# Design review: a minibinder for a Bacillota helix-turn-helix protein

The target was a DNA-binding helix-turn-helix protein from Bacillota.

Target sequence: MININKLKKEIALNNLSIEELSEKIGIDKSTFYRRLESNGKKFTIEEVIKIANVLNLDRKKVDSIFFDITVA

Starting minibinder: SPNYTWGELEEALIPDASAEEAEKGKERYGIVIDYEKKNAKKYSKDTLKSLLKIIKEWKKLAKKRLKKAKKREAKEAKAAQ

Predicted structure:
């Protein structure tokens, strides 16, 4: 699952607003908020890749934000 | 372009998925991996590698779940005879 709180933290650490990140990945601000409201379930894979690229996430951050799955 | 969501990819991660559900998930991960490889020029190489590795791990889990589901369903079919 996507960790929404960690995602919001990382966006802020990059000195970006939700609106600015939305523009950089090519979706409307309202669409981005709708993604957050669904706990990220409705992000497309392409949107996730774009977010990770804009935020310049290393492997540890990618895992902690987007791979927060309890699989065991 | 394949426009799968996180929710759609999670379908294959269901522990008790049927063989059909697990197969669909495995196929979806393969499609996403192949498409994103073709588009690698758009993204940082390190970022893309990290995300593809996650999706590859999900595909590996889906293959494991498919194997488990086929075994379970074969046992159920035998018991119903």
């Amino acid at each position: 699952m996507i960790n929404i709180n960690k995602l919001k933290k990382e966006i802020a650490l990059n000195n970006l607003s939700i609106e600015e990140l939305s523009e950089k990945i090519g979706i409307d601000k309202s669409t981005f908020y709708r993604r957050l409201e669904s706990n990220g379930k409705k992000f497309t894979i392409e949107e996730v890749i774009k977010i990770a690229n804009v935020l310049n996430l290393d492997r540890k951050k990618v895992d902690s934000i987007f791979f927060d799955i309890t699989v065991a | 372009s394949p426009n799968y969501t996180w929710g759609e990819l999670e379908e294959a991660l269901i522990p008790d998925a049927s063989a059909e559900e697990a197969e669909k998930g495995k196929e979806r991960y393969g499609i996403v991996i192949d498409y994103e490889k073709k588009n690698a020029k758009k993204y940082s190489k390190d970022t893309l590698k990290s995300l593809l590795k996650i999706i590859k791990e999900w595909k590996k889990l889906a293959k494991k779940r498919l194997k488990k589901a086929k075994k379970r369903e074969a046992k159920e079919a035998k018991a119903a005879q």

Nothing was measured in a laboratory: every structure and outcome here is a computational prediction.

## The binder's N-terminal loop and first two helices

The first step, L9I in binder helix 1, left predicted binding essentially unchanged. Isoleucine keeps leucine's size and hydrophobicity but branches closer to the backbone. Neither version could be placed on the target with confidence, so the comparison said little about this position. The starting sequence remained the working design.

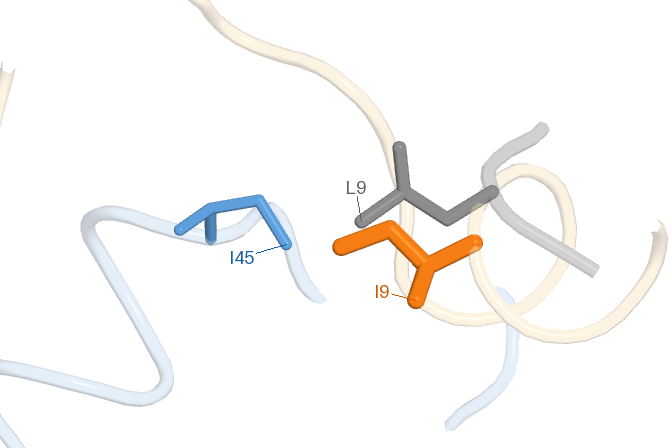
L9I near target Ile45, with the old side chain in gray, the new one in orange and the target in blue. Throughout, dashed lines are the polar contacts of just the one model drawn; the text goes by what most predictions agree on, which may be fewer bonds.

T5W, in the binder's N-terminal loop, reduced predicted binding and was dropped. It exchanged a small polar side chain for a bulky aromatic one. The binder's placement was uncertain both before and after, so no particular contact could account for the decline.

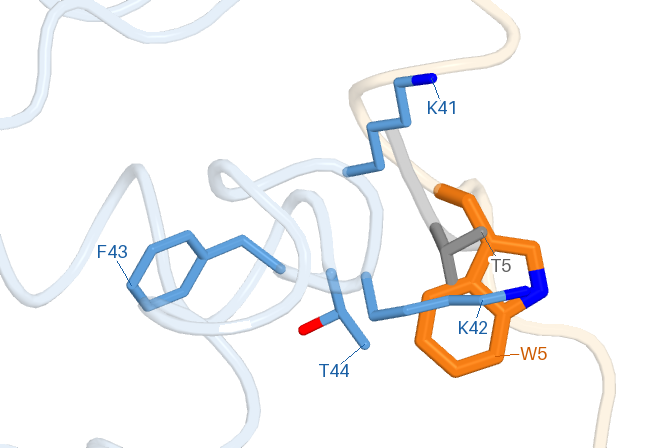
T5W beside target Lys41, Lys42, Phe43 and Thr44.

With E36L in binder helix 2, the modelled interaction became much stronger, and the mutation entered the working design. The glutamate version had no reliable docking arrangement, whereas Leu36 rested against target Ile49. A carboxylate is costly to bury against a hydrocarbon side chain, so leucine probably removed a penalty while supplying a matching nonpolar surface.

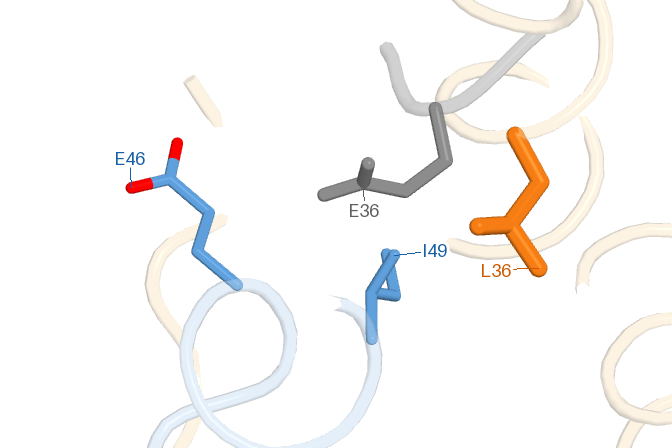
E36L with target Glu46 and Ile49.

L9Y, back in binder helix 1, sharply reduced predicted binding. Leu9 had lain against target Ile45 in the working design, but with tyrosine the complex could no longer be modelled confidently. The larger, hydroxyl-tipped ring may have fitted poorly where an aliphatic side chain had sat. Leucine stayed.

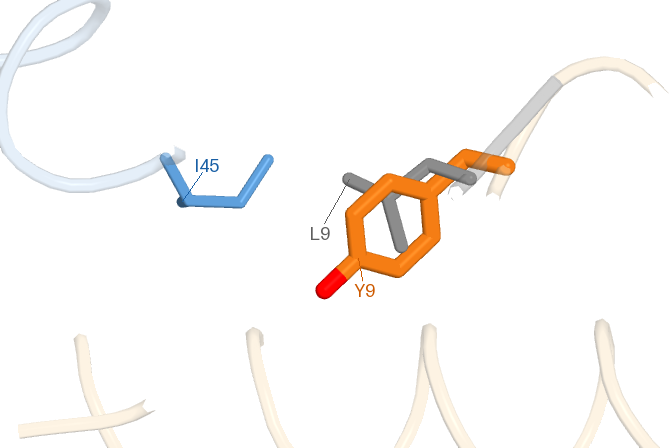
L9Y next to target Ile45.

## Binder helix 3 and the surface around target Phe67

I54A in binder helix 3 greatly improved predicted binding and was carried forward. Ile54 had touched target Val62, Asp63 and Phe67, while alanine reached only Phe67. Its neighbours gained, however: binder Leu51 now met target Ala52 and Phe67, and binder Ile55 also reached that ring. Elsewhere, binder Tyr35 lost its hydrogen bond to target Glu46. Replacing a stiff, β-branched side chain with helix-favoring alanine plausibly let the whole helix settle better against the target.

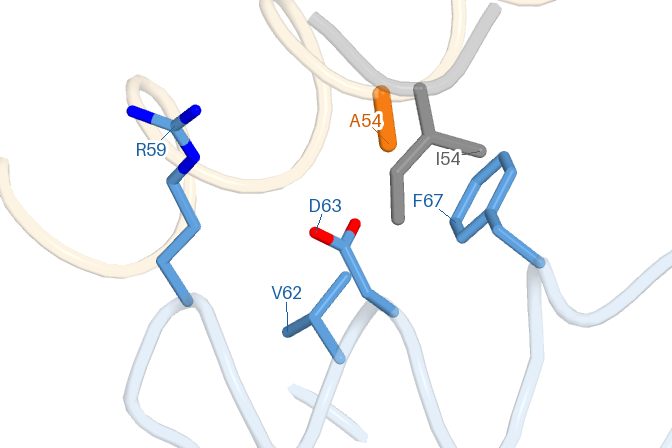
I54A among target Arg59, Val62, Asp63 and Phe67.

One turn further along the helix, W58Q weakened the modelled interaction and was not kept. Binder Trp58 had spanned target Phe67 and Ile69. Glutamine retained only Phe67, and binder Leu51 lost its own contact with that ring. A narrower, polar side chain seemed a poor substitute for the broad indole over this hydrophobic patch.

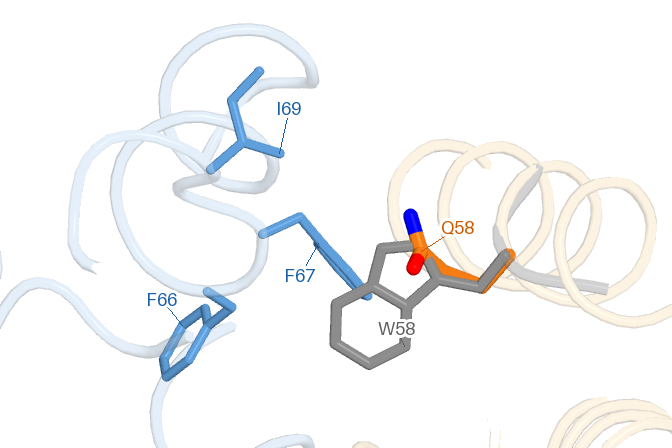
W58Q with target Phe66, Phe67 and Ile69.

## The binder's N-terminal loop beside target Thr44 and Ile45

Predicted binding was unchanged by N3D in the binder's N-terminal loop. Asparagine and aspartate alike only grazed target Thr44, which suggested that the added negative charge had little to interact with. The working design kept Asn3.

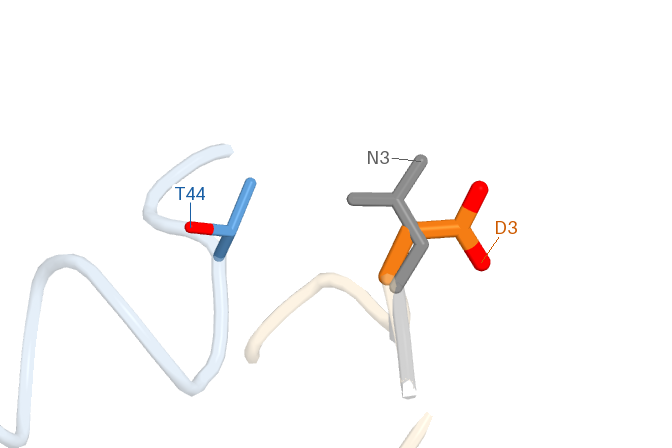
N3D beside target Thr44.

The adjacent loop mutation, Y4L, made no appreciable difference to predicted binding and was set aside. Both residues formed a main-chain hydrogen bond with the backbone of target Ile45, an interaction that requires no particular side chain. Leucine added packing against Ile45, and the bond from binder Tyr35 to target Glu46 returned, but these extra contacts brought no net benefit.

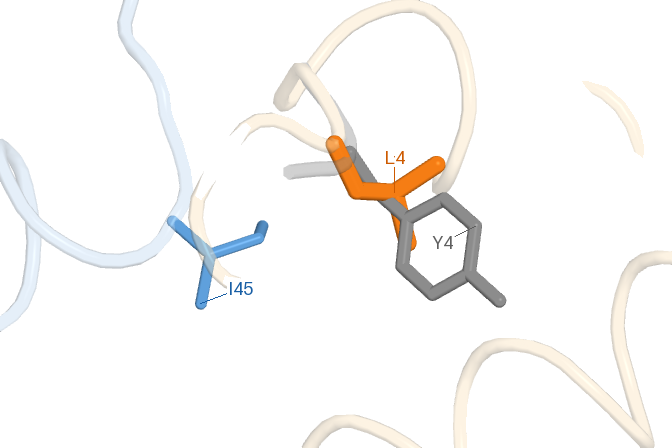
Y4L alongside target Ile45.

## The middle of binder helix 3

I55M in binder helix 3 reduced predicted binding, so Ile55 was retained. Either side chain touched target Phe67, and the differences lay elsewhere. Binder Tyr35 lost its packing with target Ile49, as did binder Leu51 with target Ala52. Meanwhile, binder Asn3 gained contacts with target Thr44 and the Glu46 backbone, and binder Trp6 with target Lys41. Flexible methionine may have shifted the binder at the expense of more useful hydrophobic packing.

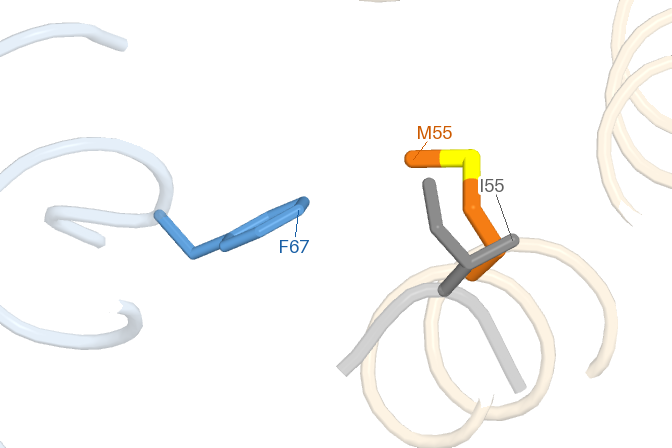
I55M against target Phe67.

The next step, A54R in the same helix, left the modelled interaction about as strong as before, and alanine stayed. Arginine kept the contact with target Phe67 and formed a salt bridge to target Asp63, while binder Trp6 gained packing with target Lys41. Against that, binder Leu9, Thr47 and Leu51 lost contact with target Ile45, Asn53 and Ala52, respectively. Since a long arginine was tolerated, isoleucine's earlier drawback was more likely its branching near the backbone than its size.

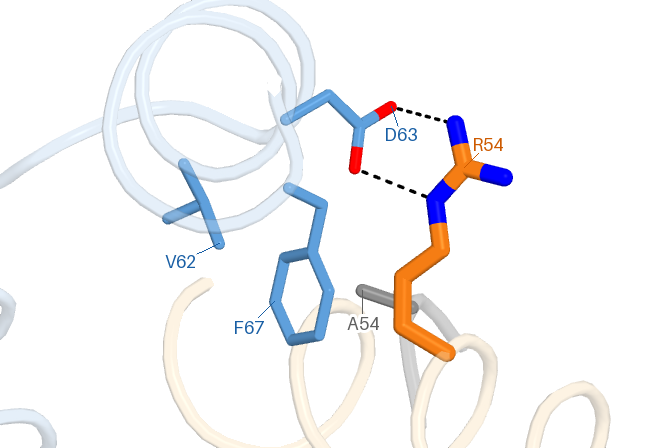
A54R with target Val62, Asp63 and Phe67.

After L61M, further along binder helix 3, predicted binding held level. Leucine had only brushed target Ile69, and the longer methionine made fuller contact with it. That gain may have been too peripheral to matter, and the mutation was not adopted.

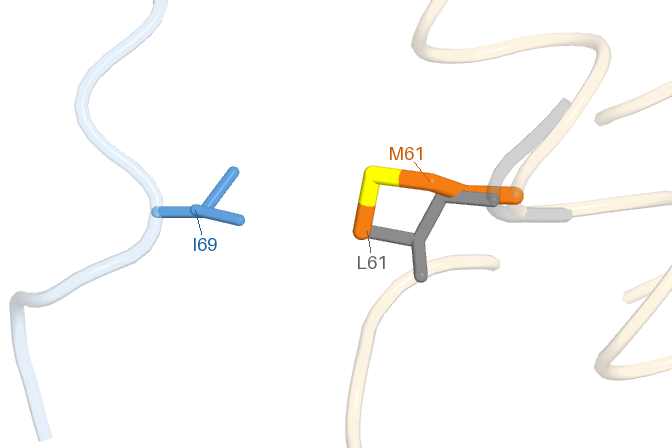
L61M near target Ile69.

## Binder helices 1 and 3 across the target face

W6Y in binder helix 1 improved predicted binding and joined the working design. Tryptophan had packed against target Ile2, Ile45, Val48, Phe66 and Phe67, whereas tyrosine sat among Met1, Ile2, Lys41 and Phe66. The hydrogen bonds to the backbone of target Lys41, Phe43 and Phe66 persisted, and tyrosine added one to that of Met1. Binder Pro2 also reached target Ile45 and binder Tyr35 regained target Glu46, although binder Glu10 lost its packing with Met1. A phenolic hydroxyl can both donate and accept hydrogen bonds, which may suit a site lined with backbone groups.

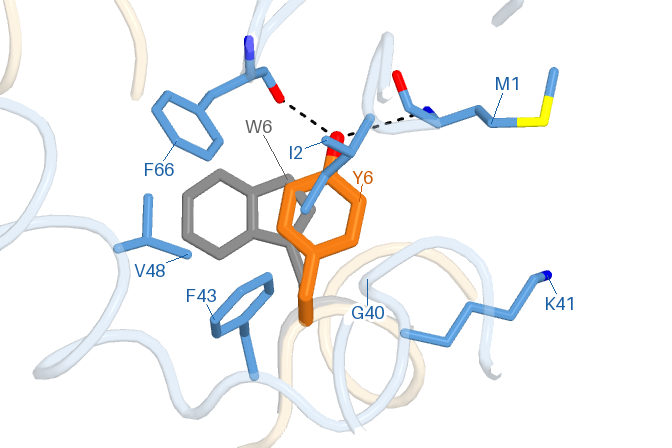
W6Y surrounded by target Met1, Ile2, Gly40, Lys41, Phe43, Val48 and Phe66.

L51Y in binder helix 3 made the modelled interaction much weaker and was discarded. Leucine had contacted target Ile49, Ala52 and Phe67; tyrosine gave up Ala52 and reached Val48 and Val62. The binder's N-terminal contacts changed too. Its Ser1 and Tyr6 lost hydrogen bonds to target Glu46 and Met1, and its Pro2 left target Ile45, while its Asn3 and Tyr6 gained contacts with target Thr44 and Ile45. Such distant changes suggested that the bulky polar ring displaced the binder.

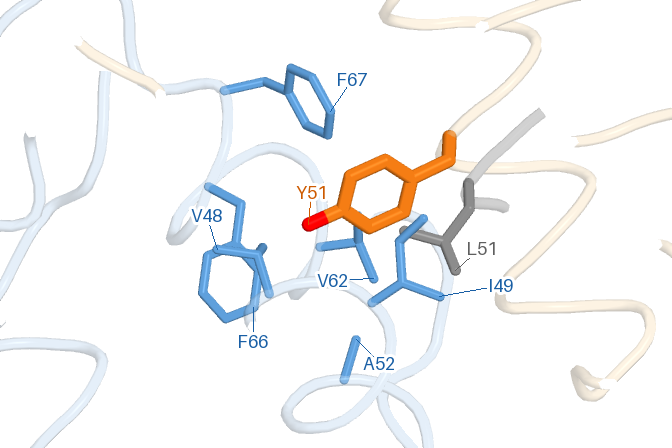
L51Y amid target Val48, Ile49, Ala52, Val62, Phe66 and Phe67.

L9Y in binder helix 1 was then tried on the updated working design, and predicted binding fell steeply again. This time tyrosine could be placed against target Ile45, just as leucine was, so the contacts alone did not explain the loss. The same result in two backgrounds pointed to a mismatch of shape or polarity, and Leu9 was kept.

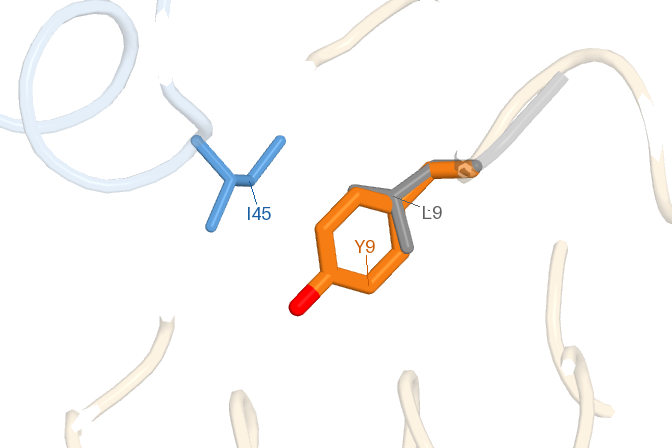
L9Y with target Ile45.

R65K, late in binder helix 3, had no clear effect on predicted binding. Arginine had donated a hydrogen bond to the backbone of target Ala72, which the shorter lysine scarcely reached. A bond to the very end of the target chain apparently contributed little, at least with the positive charge preserved. Arg65 remained in the binder.

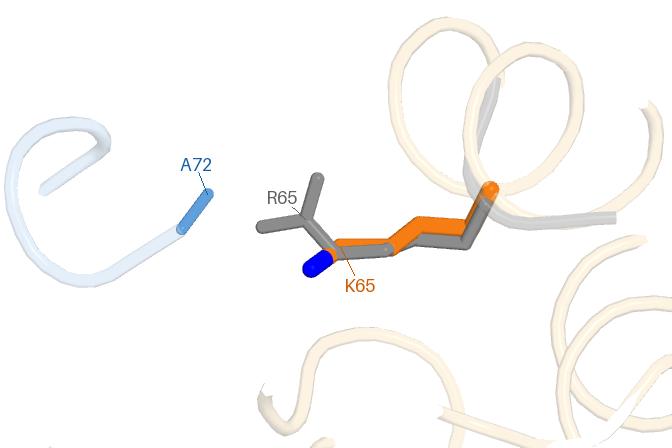
R65K beside target Ala72.

E10Q in binder helix 1 greatly weakened the modelled interaction and was rejected. Glutamine preserved the hydrogen bond to the backbone of target Met1 but lost the salt bridge to target Lys41. Because the two side chains are nearly the same shape, the missing negative charge was the most likely cause.

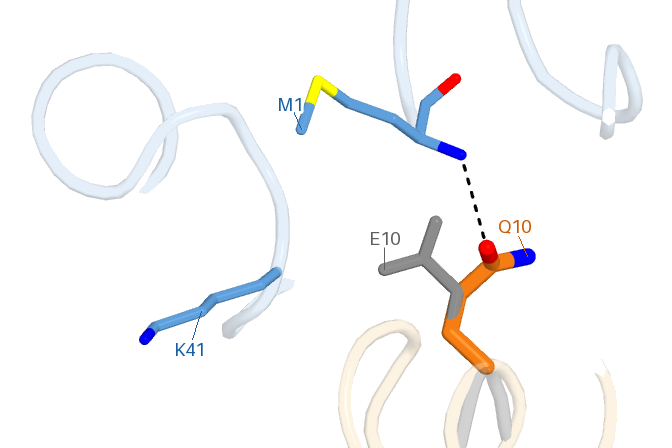
E10Q with target Met1 and Lys41.

## The whole interface

The best design of the series carried E36L+I54A+W6Y. Its predicted binding was greatly improved over the start, and its interface was modelled with confidence.

Final minibinder: SPNYTYGELEEALIPDASAEEAEKGKERYGIVIDYLKKNAKKYSKDTLKSLLKAIKEWKKLAKKRLKKAKKREAKEAKAAQ

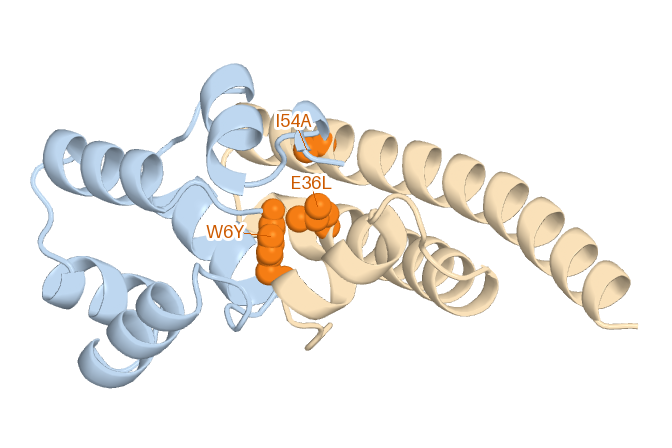
The final complex, with the target in pale blue, the binder in pale orange and the side chains that differ from the start as orange spheres.

The predictions favored a binder that covered the target's hydrophobic surface at Ile45, Ile49, Ala52 and Phe67 with well-fitting nonpolar side chains. On the binder, that meant leucine at positions 9, 36 and 51, isoleucine at 55 and the broad ring of Trp58. Binder position 54 did best with a residue unbranched near the backbone, either alanine or arginine.

Beside this surface, the predictions favored polar anchors in binder helix 1: Tyr6, bonded to the backbone of target Met1 and Phe66, and a negative charge at position 10, paired with target Lys41. Main-chain hydrogen bonds from binder residues 4, 6 and 7 held the target's Lys41-to-Ile45 stretch. Binder positions 3, 4, 61 and 65 each tolerated the one substitution tried.

The binder choices to avoid, as modelled, were tyrosine at 9 or 51, glutamate at 36, isoleucine at 54 and glutamine at 10. Smaller penalties came with methionine at 55, glutamine at 58 and, in an uncertainly placed complex, tryptophan at 5. Extra contacts at a mutated residue did not reliably improve predicted binding, so a new mutation is best judged by its effect on the entire interface.